Mutating a minibinder against Zymomonas aldolase

The target is aldolase from Zymomonas.

Target sequence: MDIHSSGHRSPHAADSSLSSAASPKTEDLFSREQATLLRFLARRNRLLATWAAEMMHLTPEEADPYTKGFVGAGFEEMDEESIISRLLGDILSANVDVEESQIRAMLDRKSIEAKRQLLGAV

Starting binder sequence: SKKKKKQLRQFRYFTESLFSLFFKILKAEENGSDPSVIEDYASLFFFYLRRFIRFLENVKKSA

The two are predicted to dock like this:
Amino acid sequence: MDIHSSGHRSPHAADSSLSSAASPKTEDLFSREQATLLRFLARRNRLLATWAAEMMHLTPEEADPYTKGFVGAGFEEMDEESIISRLLGDILSANVDVEESQIRAMLDRKSIEAKRQLLGAV
Amino acid sequence: SKKKKKQLRQFRYFTESLFSLFFKILKAEENGSDPSVIEDYASLFFFYLRRFIRFLENVKKSA
Repeated sequence: MDIHSSGHRSPHAADSSLSSAASPKTEDLFSREQATLLRFLARRNRLLATWAAEMMHLTPEEADPYTKGFVGAGFEEMDEESIISRLLGDILSANVDVEESQIRAMLDRKSIEAKRQLLGAV
Repeated sequence: SKKKKKQLRQFRYFTESLFSLFFKILKAEENGSDPSVIEDYASLFFFYLRRFIRFLENVKKSA
């Protein structure tokens, strides 16, 4: 009611009308689920890129930019077919024989492994 | 020939990879992305560039 009373009214601003904890509760759950999804995708893509770097016999100095870049690219290219196509080209360009089906199987295995690692870390 | 067809496929693979990353860097700069994102794309660009140079040297030797 007294919105523009003298400035001494501010000290009585009880926080009872502020629902800071209650208001963000649903947003907190959504944000945690989104963060969990992002951690899963980053972990999966890192595991997958690490496997590909090993297949290509990359040195550690080569593998670091590859795996870091693959995690970022995975987030921007969410399509699994795009990931498989990229890995196929990368590994074949290193003169390593690989089949698309091998890469698809490895993507599935790294997905399972990533879930296990995140659950085990909790 | 089989060798020439393979070299053309690899040439296309490298050039497409490099152009894709080049445009990702340009987009990230235009969008004001975090510098670490731009650094990651740039590092990957140079990864493919070094491999592309190696590929071109091999094509030159076999020509």

Every structure and outcome described here comes from computation, and none reflects a measurement of binding.

1. What happens when the binder changes from Y to H at position 48, in its second helix? Prediction: The calculation strongly disfavors the mutation, and the starting design remains the baseline, the best design so far. Y48 rests against the target's R86 and D90 and forms a hydrogen bond to D90. With histidine, the binder cannot be placed reliably on the target. The shorter side chain probably cannot put a polar group where the tyrosine hydroxyl reaches.

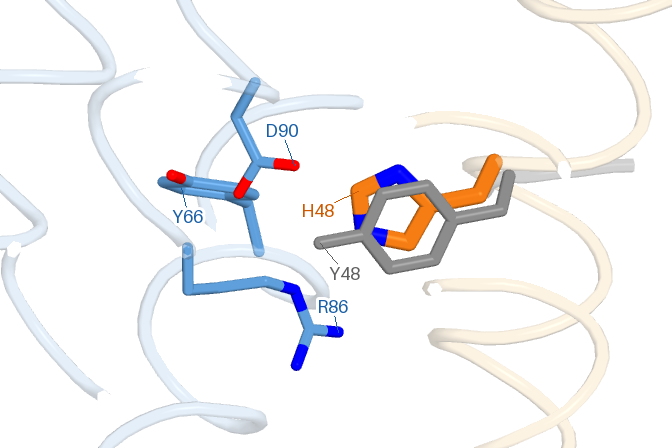
Y to H at binder position 48, with the old side chain in gray, the new one in orange, and target residues Y66, R86 and D90 in blue. Here and below, any dashes link polar atoms that lie close in one sampled model; the text goes by what most predictions agree on, which may be fewer bonds.

2. How does R to L at position 51, also in the second helix, fare? Prediction: Computed affinity is far lower. The binder's R51 donates a hydrogen bond to target S93, and the leucine variant has no dependable binding mode. Leucine gives up length, charge and hydrogen bonding all at once, and any of these losses could matter.

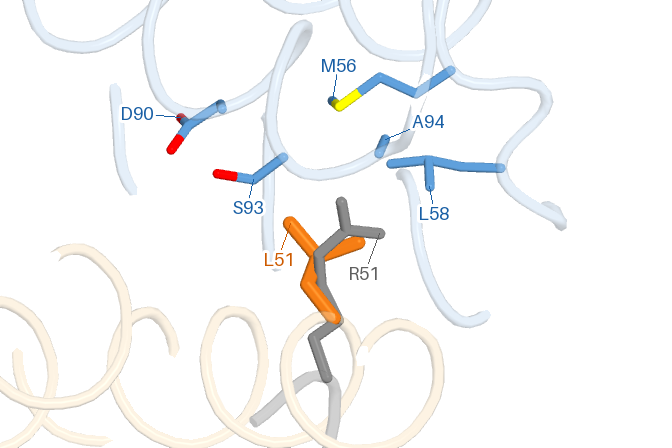
R to L at binder position 51, with target residues L58, D90, S93 and A94.

3. What follows from K to H at position 6 with Y to S at position 13, both in the first helix? Prediction: The pair is heavily disfavored. Binder K6 only grazes target N95, whereas Y13 lies against target G89, D90 and S93 and hydrogen-bonds to both the backbone and side chain of D90. No convincing complex emerges for the variant. Losing the tyrosine seems the likelier cause, though this step does not separate the mutations.

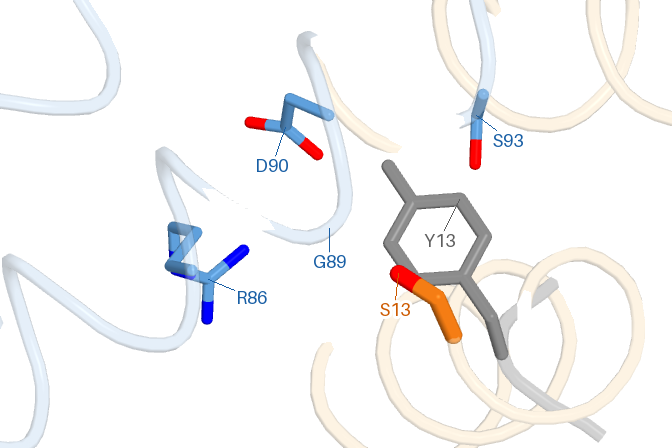
Y to S at binder position 13, beside target R86, G89, D90 and S93.

4. What about Y to M at position 48 together with R to D at position 51? Prediction: Modelled affinity is much lower, and the binder's placement becomes uncertain. Methionine lacks the hydroxyl that Y48 offers to target D90. Aspartate replaces the arginine bonded to target S93 and may bring an unwelcome negative charge near D90. Either mutation could be responsible.

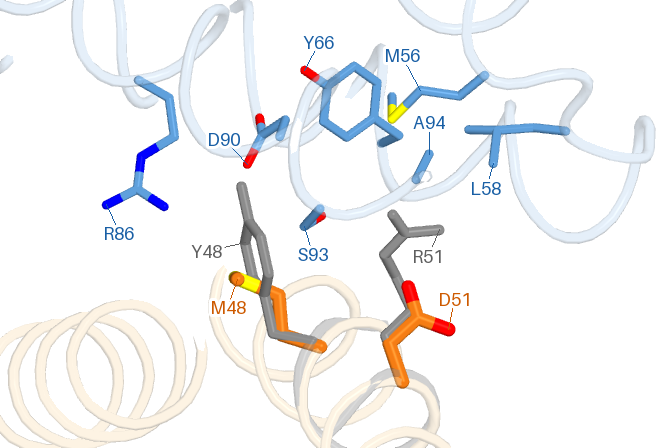
Y to M at position 48 and R to D at position 51, overlaid on the baseline's pose near target Y66, R86, D90 and S93.

5. How does the design respond to Y to R at position 13 and K to R at position 24, in the first helix? Prediction: The calculation disfavors this step by a wide margin and finds no reliable arrangement of the two proteins. In principle, arginine could preserve the salt bridge from binder K24 to target E76. At position 13 it replaces a ring seated against target G89 and D90 with a long, flexible chain, plausibly the more disruptive change.

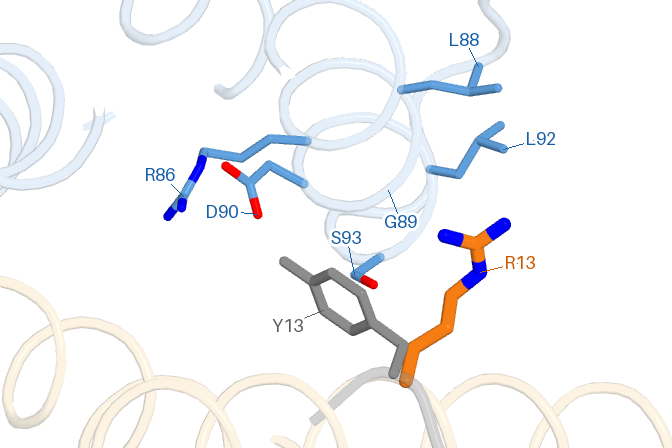
Y to R at binder position 13, among target R86, G89, D90 and S93.

6. What is the effect of Q to F at position 10 plus F to W at position 14? Prediction: Expected affinity is sharply lower. On the binder's first helix, Q10 brushes target L92, S93 and N95, while F14 leans on S93. With both enlarged, the model cannot settle on a complex. There may be too little room around S93 for the added bulk, although neither mutation is tested alone.

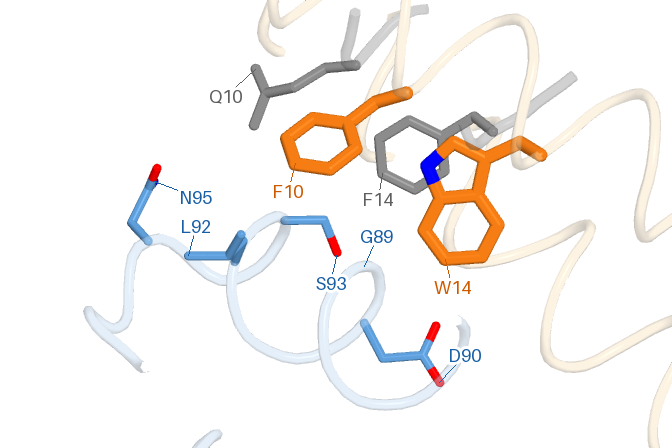
Q to F at position 10 and F to W at position 14, with target L92, S93 and N95.

7. Where do F to R at position 47 and Y to Q at position 48 leave the design? Prediction: It is strongly disfavored, with no trustworthy bound structure. In the baseline, F47 sits against target L58 and Y66, and Y48 engages target R86 and D90. Arginine is probably a poor match for the nonpolar patch, and glutamine has neither the ring nor the reach of tyrosine. Both losses may contribute.

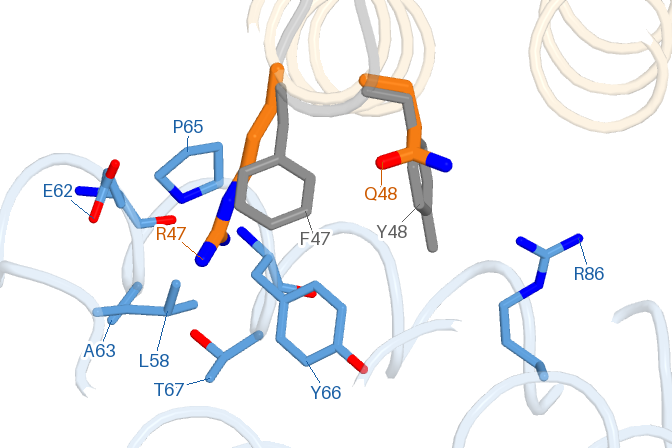
F to R at position 47 and Y to Q at position 48, superimposed on the baseline's pose by target L58, E62, Y66 and R86.

8. What comes of Y to H at position 13 with Y to F at position 41, one in each helix? Prediction: The calculation favors the pair, which becomes the new baseline. H13 no longer lies against target S93, but keeps the contacts with G89 and D90, including the hydrogen bonds to D90's backbone and side chain. F41 gives up a hydrogen bond to target E76 and meets target F75 instead. Elsewhere, binder Q10 gains contact with target S93 and a hydrogen bond to the L92 backbone, binder L44 reaches F75, and binder R51 loses its bond to S93. The gain could come from either mutation.

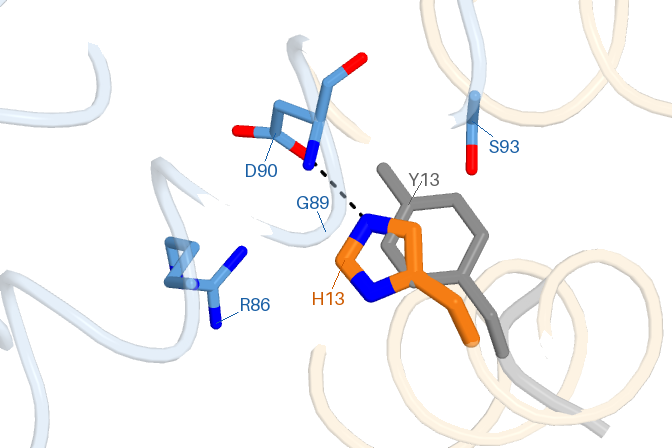
Y to H at binder position 13, facing target R86, G89, D90 and S93.

9. How do H to D at position 13 and F to L at position 41 compare with this baseline? Prediction: They give far lower computed affinity. D13 holds no stable contact where histidine bonded to target D90, and L41 touches target A73 instead of F75. Binder Q10 also loses its hold on target L92, S93 and N95. Repulsion between D13 and D90 is a plausible cause, though the leucine may play a part.

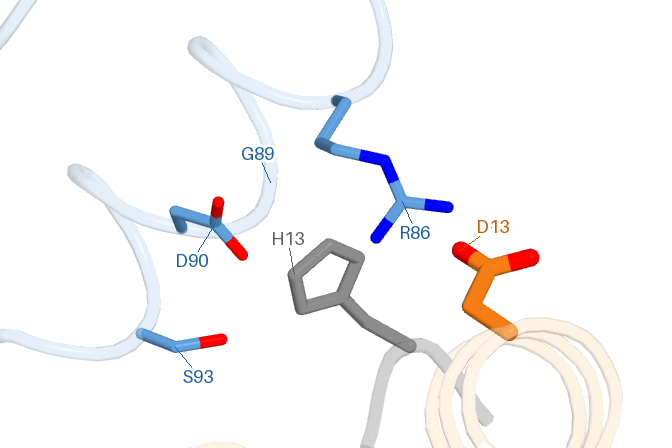
H to D at binder position 13, shown with target R86, G89, D90 and S93.

10. What if L to K at position 26, in the first helix, accompanies F to Y at position 41? Prediction: Modelled affinity is essentially unchanged, and neither mutation is kept. Position 26 makes no lasting target contact in either form. The restored Y41 touches target A73 and bonds to E76, binder H13 adds a hydrogen bond to the backbone of target G89, and binder L44 leaves target F75. Either ring seems acceptable at position 41, which hints that histidine drove the gain in step 8.

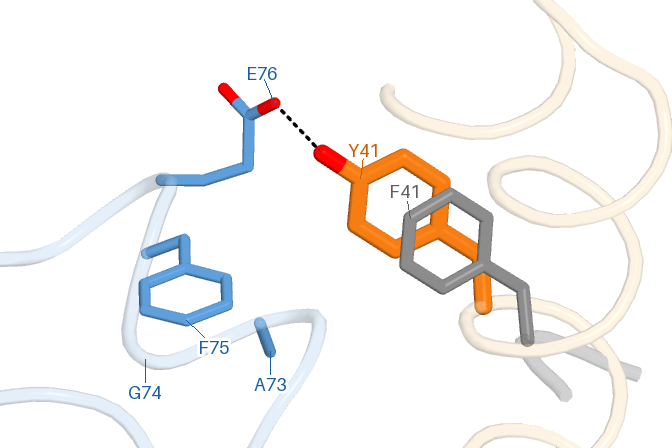
F to Y at binder position 41, near target A73, F75 and E76.

11. What results from H to L at position 13 and F to V at position 41? Prediction: This combination is heavily disfavored, and no clear binding mode remains. Leucine's side chain cannot reproduce histidine's hydrogen bonds to target D90, while valine offers much less surface than the phenylalanine that meets target F75. How the damage divides between them is unknown.

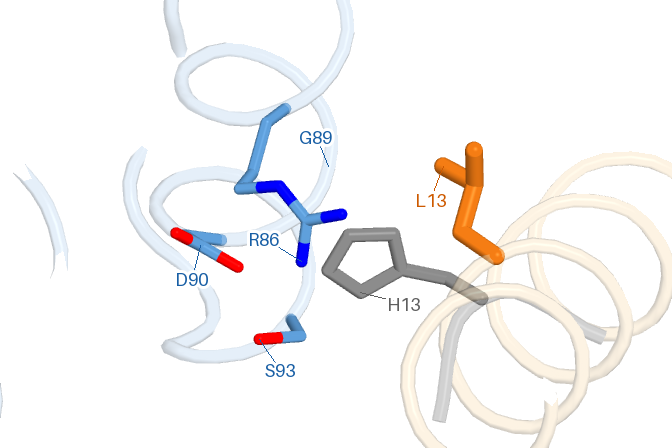
H to L at binder position 13, alongside target R86, G89, D90 and S93.

12. How does the calculation treat F to Y at position 47? Prediction: It disfavors the mutation, so F47 stays. Both rings lie against target L58, E62 and Y66, so the contacts do not explain the difference. One possibility is that the added hydroxyl sheds water without finding a hydrogen-bonding partner in return.

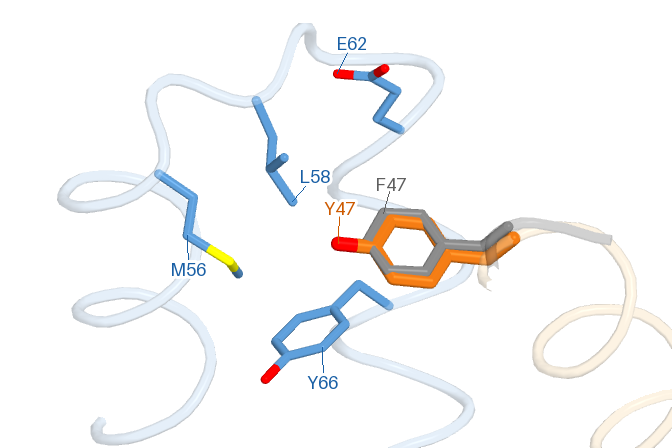
F to Y at binder position 47, with target M56, L58, E62 and Y66.

13. What do L to M at position 44 and Y to G at position 48 do together in the second helix? Prediction: Expected affinity is far lower, and the binder has no well-defined position on the target. Baseline L44 covers target Y66, G69 and F75, and Y48 hydrogen-bonds to target R86 and D90. Methionine is a fairly conservative replacement, whereas glycine removes a whole side chain and may loosen the helix, making it the stronger suspect.

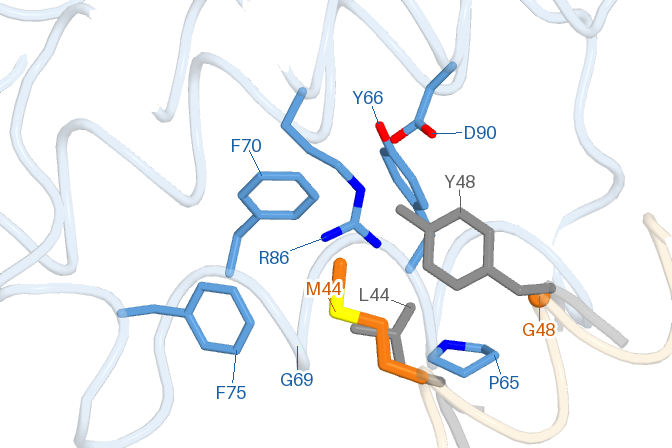
L to M at position 44 and Y to G at position 48, with target Y66, G69, F75, R86 and D90.

14. What is the outcome of K to V at position 24 with Y to D at position 48? Prediction: The step is strongly disfavored and yields no credible complex. Valine shortens the side chain at position 24, which touches target F75 in this baseline. Aspartate at position 48 probably cannot span target R86 and D90 as tyrosine does, and it may repel D90.

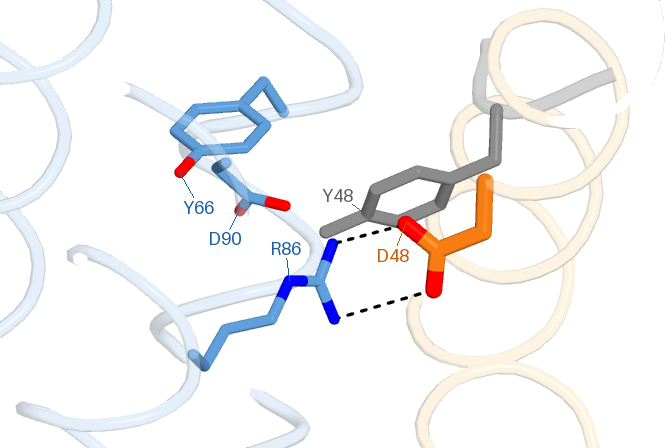
Y to D at binder position 48, next to target Y66, R86 and D90.

15. What happens with S to G at position 43, in the second helix? Prediction: Computed affinity is higher, and G43 joins the baseline. Serine and glycine alike only skim target P65, but binder D40 now settles against target K68. Removing the side chain may let this part of the helix sit closer, despite glycine's usual cost to helix stability. The contacts at position 43 itself do not account for the gain.

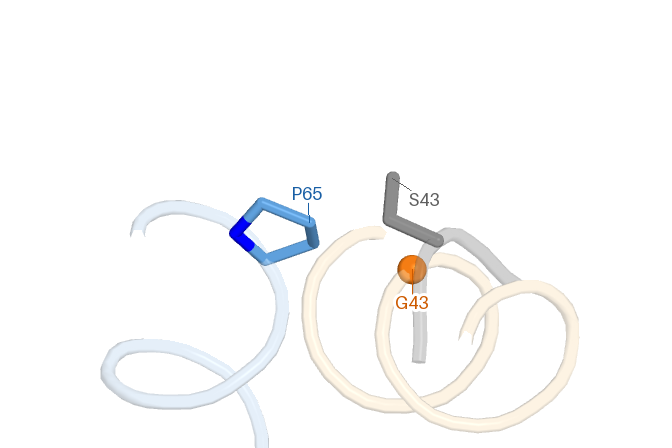
S to G at binder position 43, opposite target P65.

16. How does L to M at position 44 fare on its own? Prediction: The calculation has no real preference, so the baseline keeps leucine. Methionine retains the contacts with target Y66 and G69 and adds F70. Binder H13 and S20 also pick up interactions with target R86, and binder F41 with target F75, without a net benefit. This tolerance supports the idea that losing Y48 caused the drop in step 13.

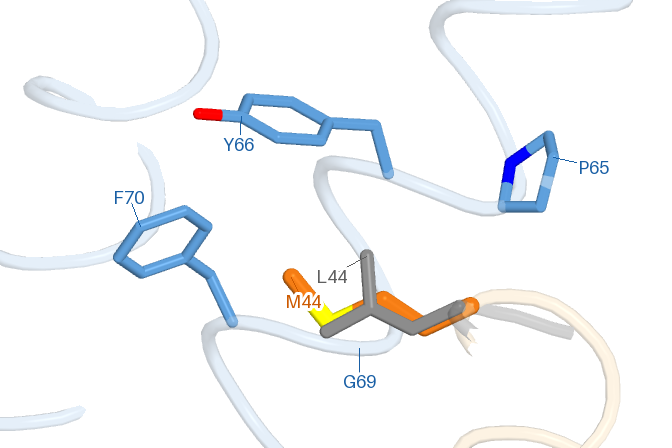
L to M at binder position 44, among target P65, Y66, G69 and F70.

17. What about K to W at position 24 with S to E at position 36, one in each helix? Prediction: The pair is favored, and both mutations enter the baseline. Where lysine only lightly contacts target A73, E76 and E77, tryptophan lies against them, and binder K27 gains a salt bridge to E76. Position 36 has no persistent target contact before or after. The broad indole ring is the more obvious explanation, but an effect of E36 on charge or helix stability cannot be excluded.

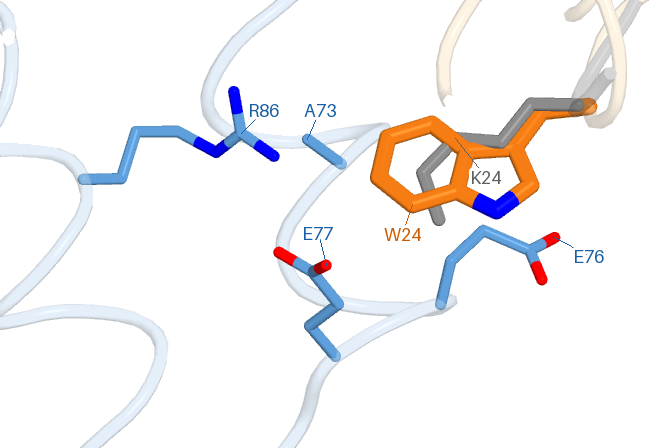
K to W at binder position 24, with target A73, E76, E77 and R86.

18. What does H to T at position 13 do? Prediction: Modelled affinity is much lower. H13 rests on target G89 and D90 and hydrogen-bonds to D90, whereas the threonine variant cannot be positioned with confidence. Threonine can form hydrogen bonds too, so polarity alone appears insufficient. The site seems to call for a donor carried on a flat ring, as in histidine or tyrosine.

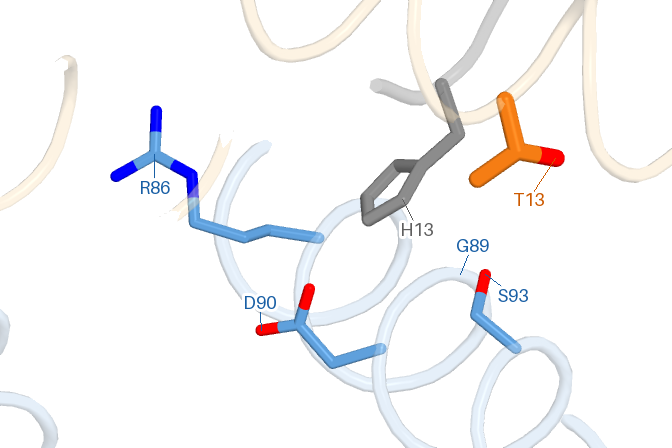
H to T at binder position 13, near target R86, G89, D90 and S93.

19. How does the design respond to L to I at position 44? Prediction: The calculation strongly disfavors it, and leucine stays. L44 fits against target Y66 and G69, but its isomer leaves the complex unresolved. Since methionine is tolerated, shape probably matters as well as hydrophobicity. Isoleucine branches next to the backbone, which may hinder close packing against the target helix.

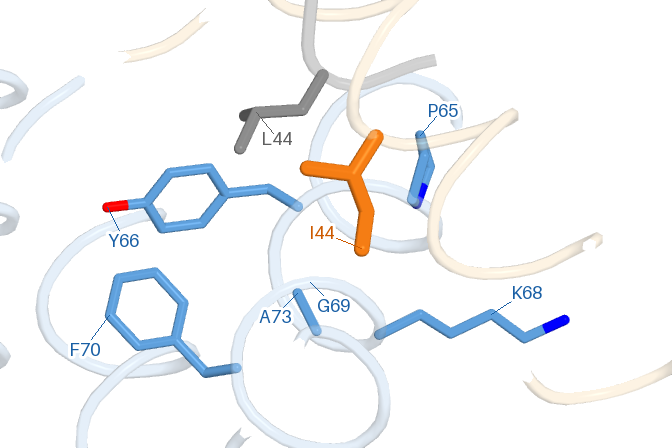
L to I at binder position 44, beside target P65, Y66, G69 and F70.

The best design overall comes from step 17 and has far higher predicted affinity than the start. It carries Y to H at position 13, K to W at position 24, S to E at position 36, Y to F at position 41 and S to G at position 43, and its interface is modelled with confidence.

Final binder sequence: SKKKKKQLRQFRHFTESLFSLFFWILKAEENGSDPEVIEDFAGLFFFYLRRFIRFLENVKKSA

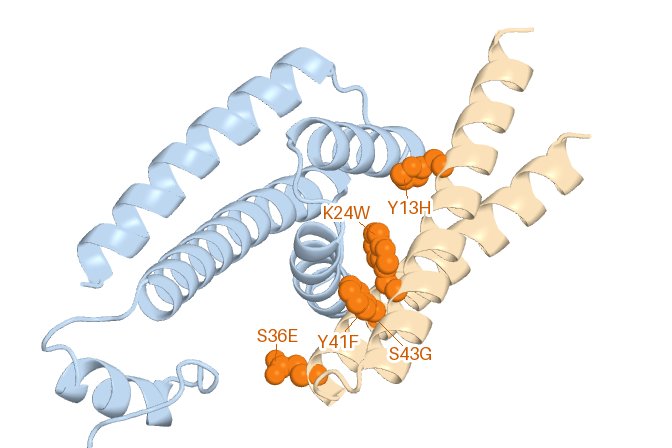
The final complex, with the target in pale blue, the binder in pale orange, and side chains that differ from the start as orange spheres.

The predictions favor a binder that meets target D90 with two polar rings: histidine at position 13, where tyrosine also serves, and tyrosine at position 48, which also bonds to target R86. Beside these, they favor nonpolar packing, with leucine or methionine at position 44 against target Y66 and G69, and phenylalanine at position 47 against target L58 and Y66. Arginine is preferred at position 51, where it forms a salt bridge to target E62 in the final model.

Around target E76, the favored design has an aromatic ring at position 41, tryptophan at position 24 (tested only alongside E36) and lysine at position 27. Glycine is preferred to serine at position 43, near target P65. Supporting contacts run from binder Q10 and F14 to target S93, and from binder K6, S17 and D40 to target N95, R86 and K68, respectively.

The calculation disfavors threonine at position 13, isoleucine at 44, tyrosine at 47, histidine at 48 and leucine at 51, each as a single mutation. Less directly, the paired mutations argue against other losses of the rings at positions 13 and 48, acidic side chains near target D90, and enlarging positions 10 and 14 together.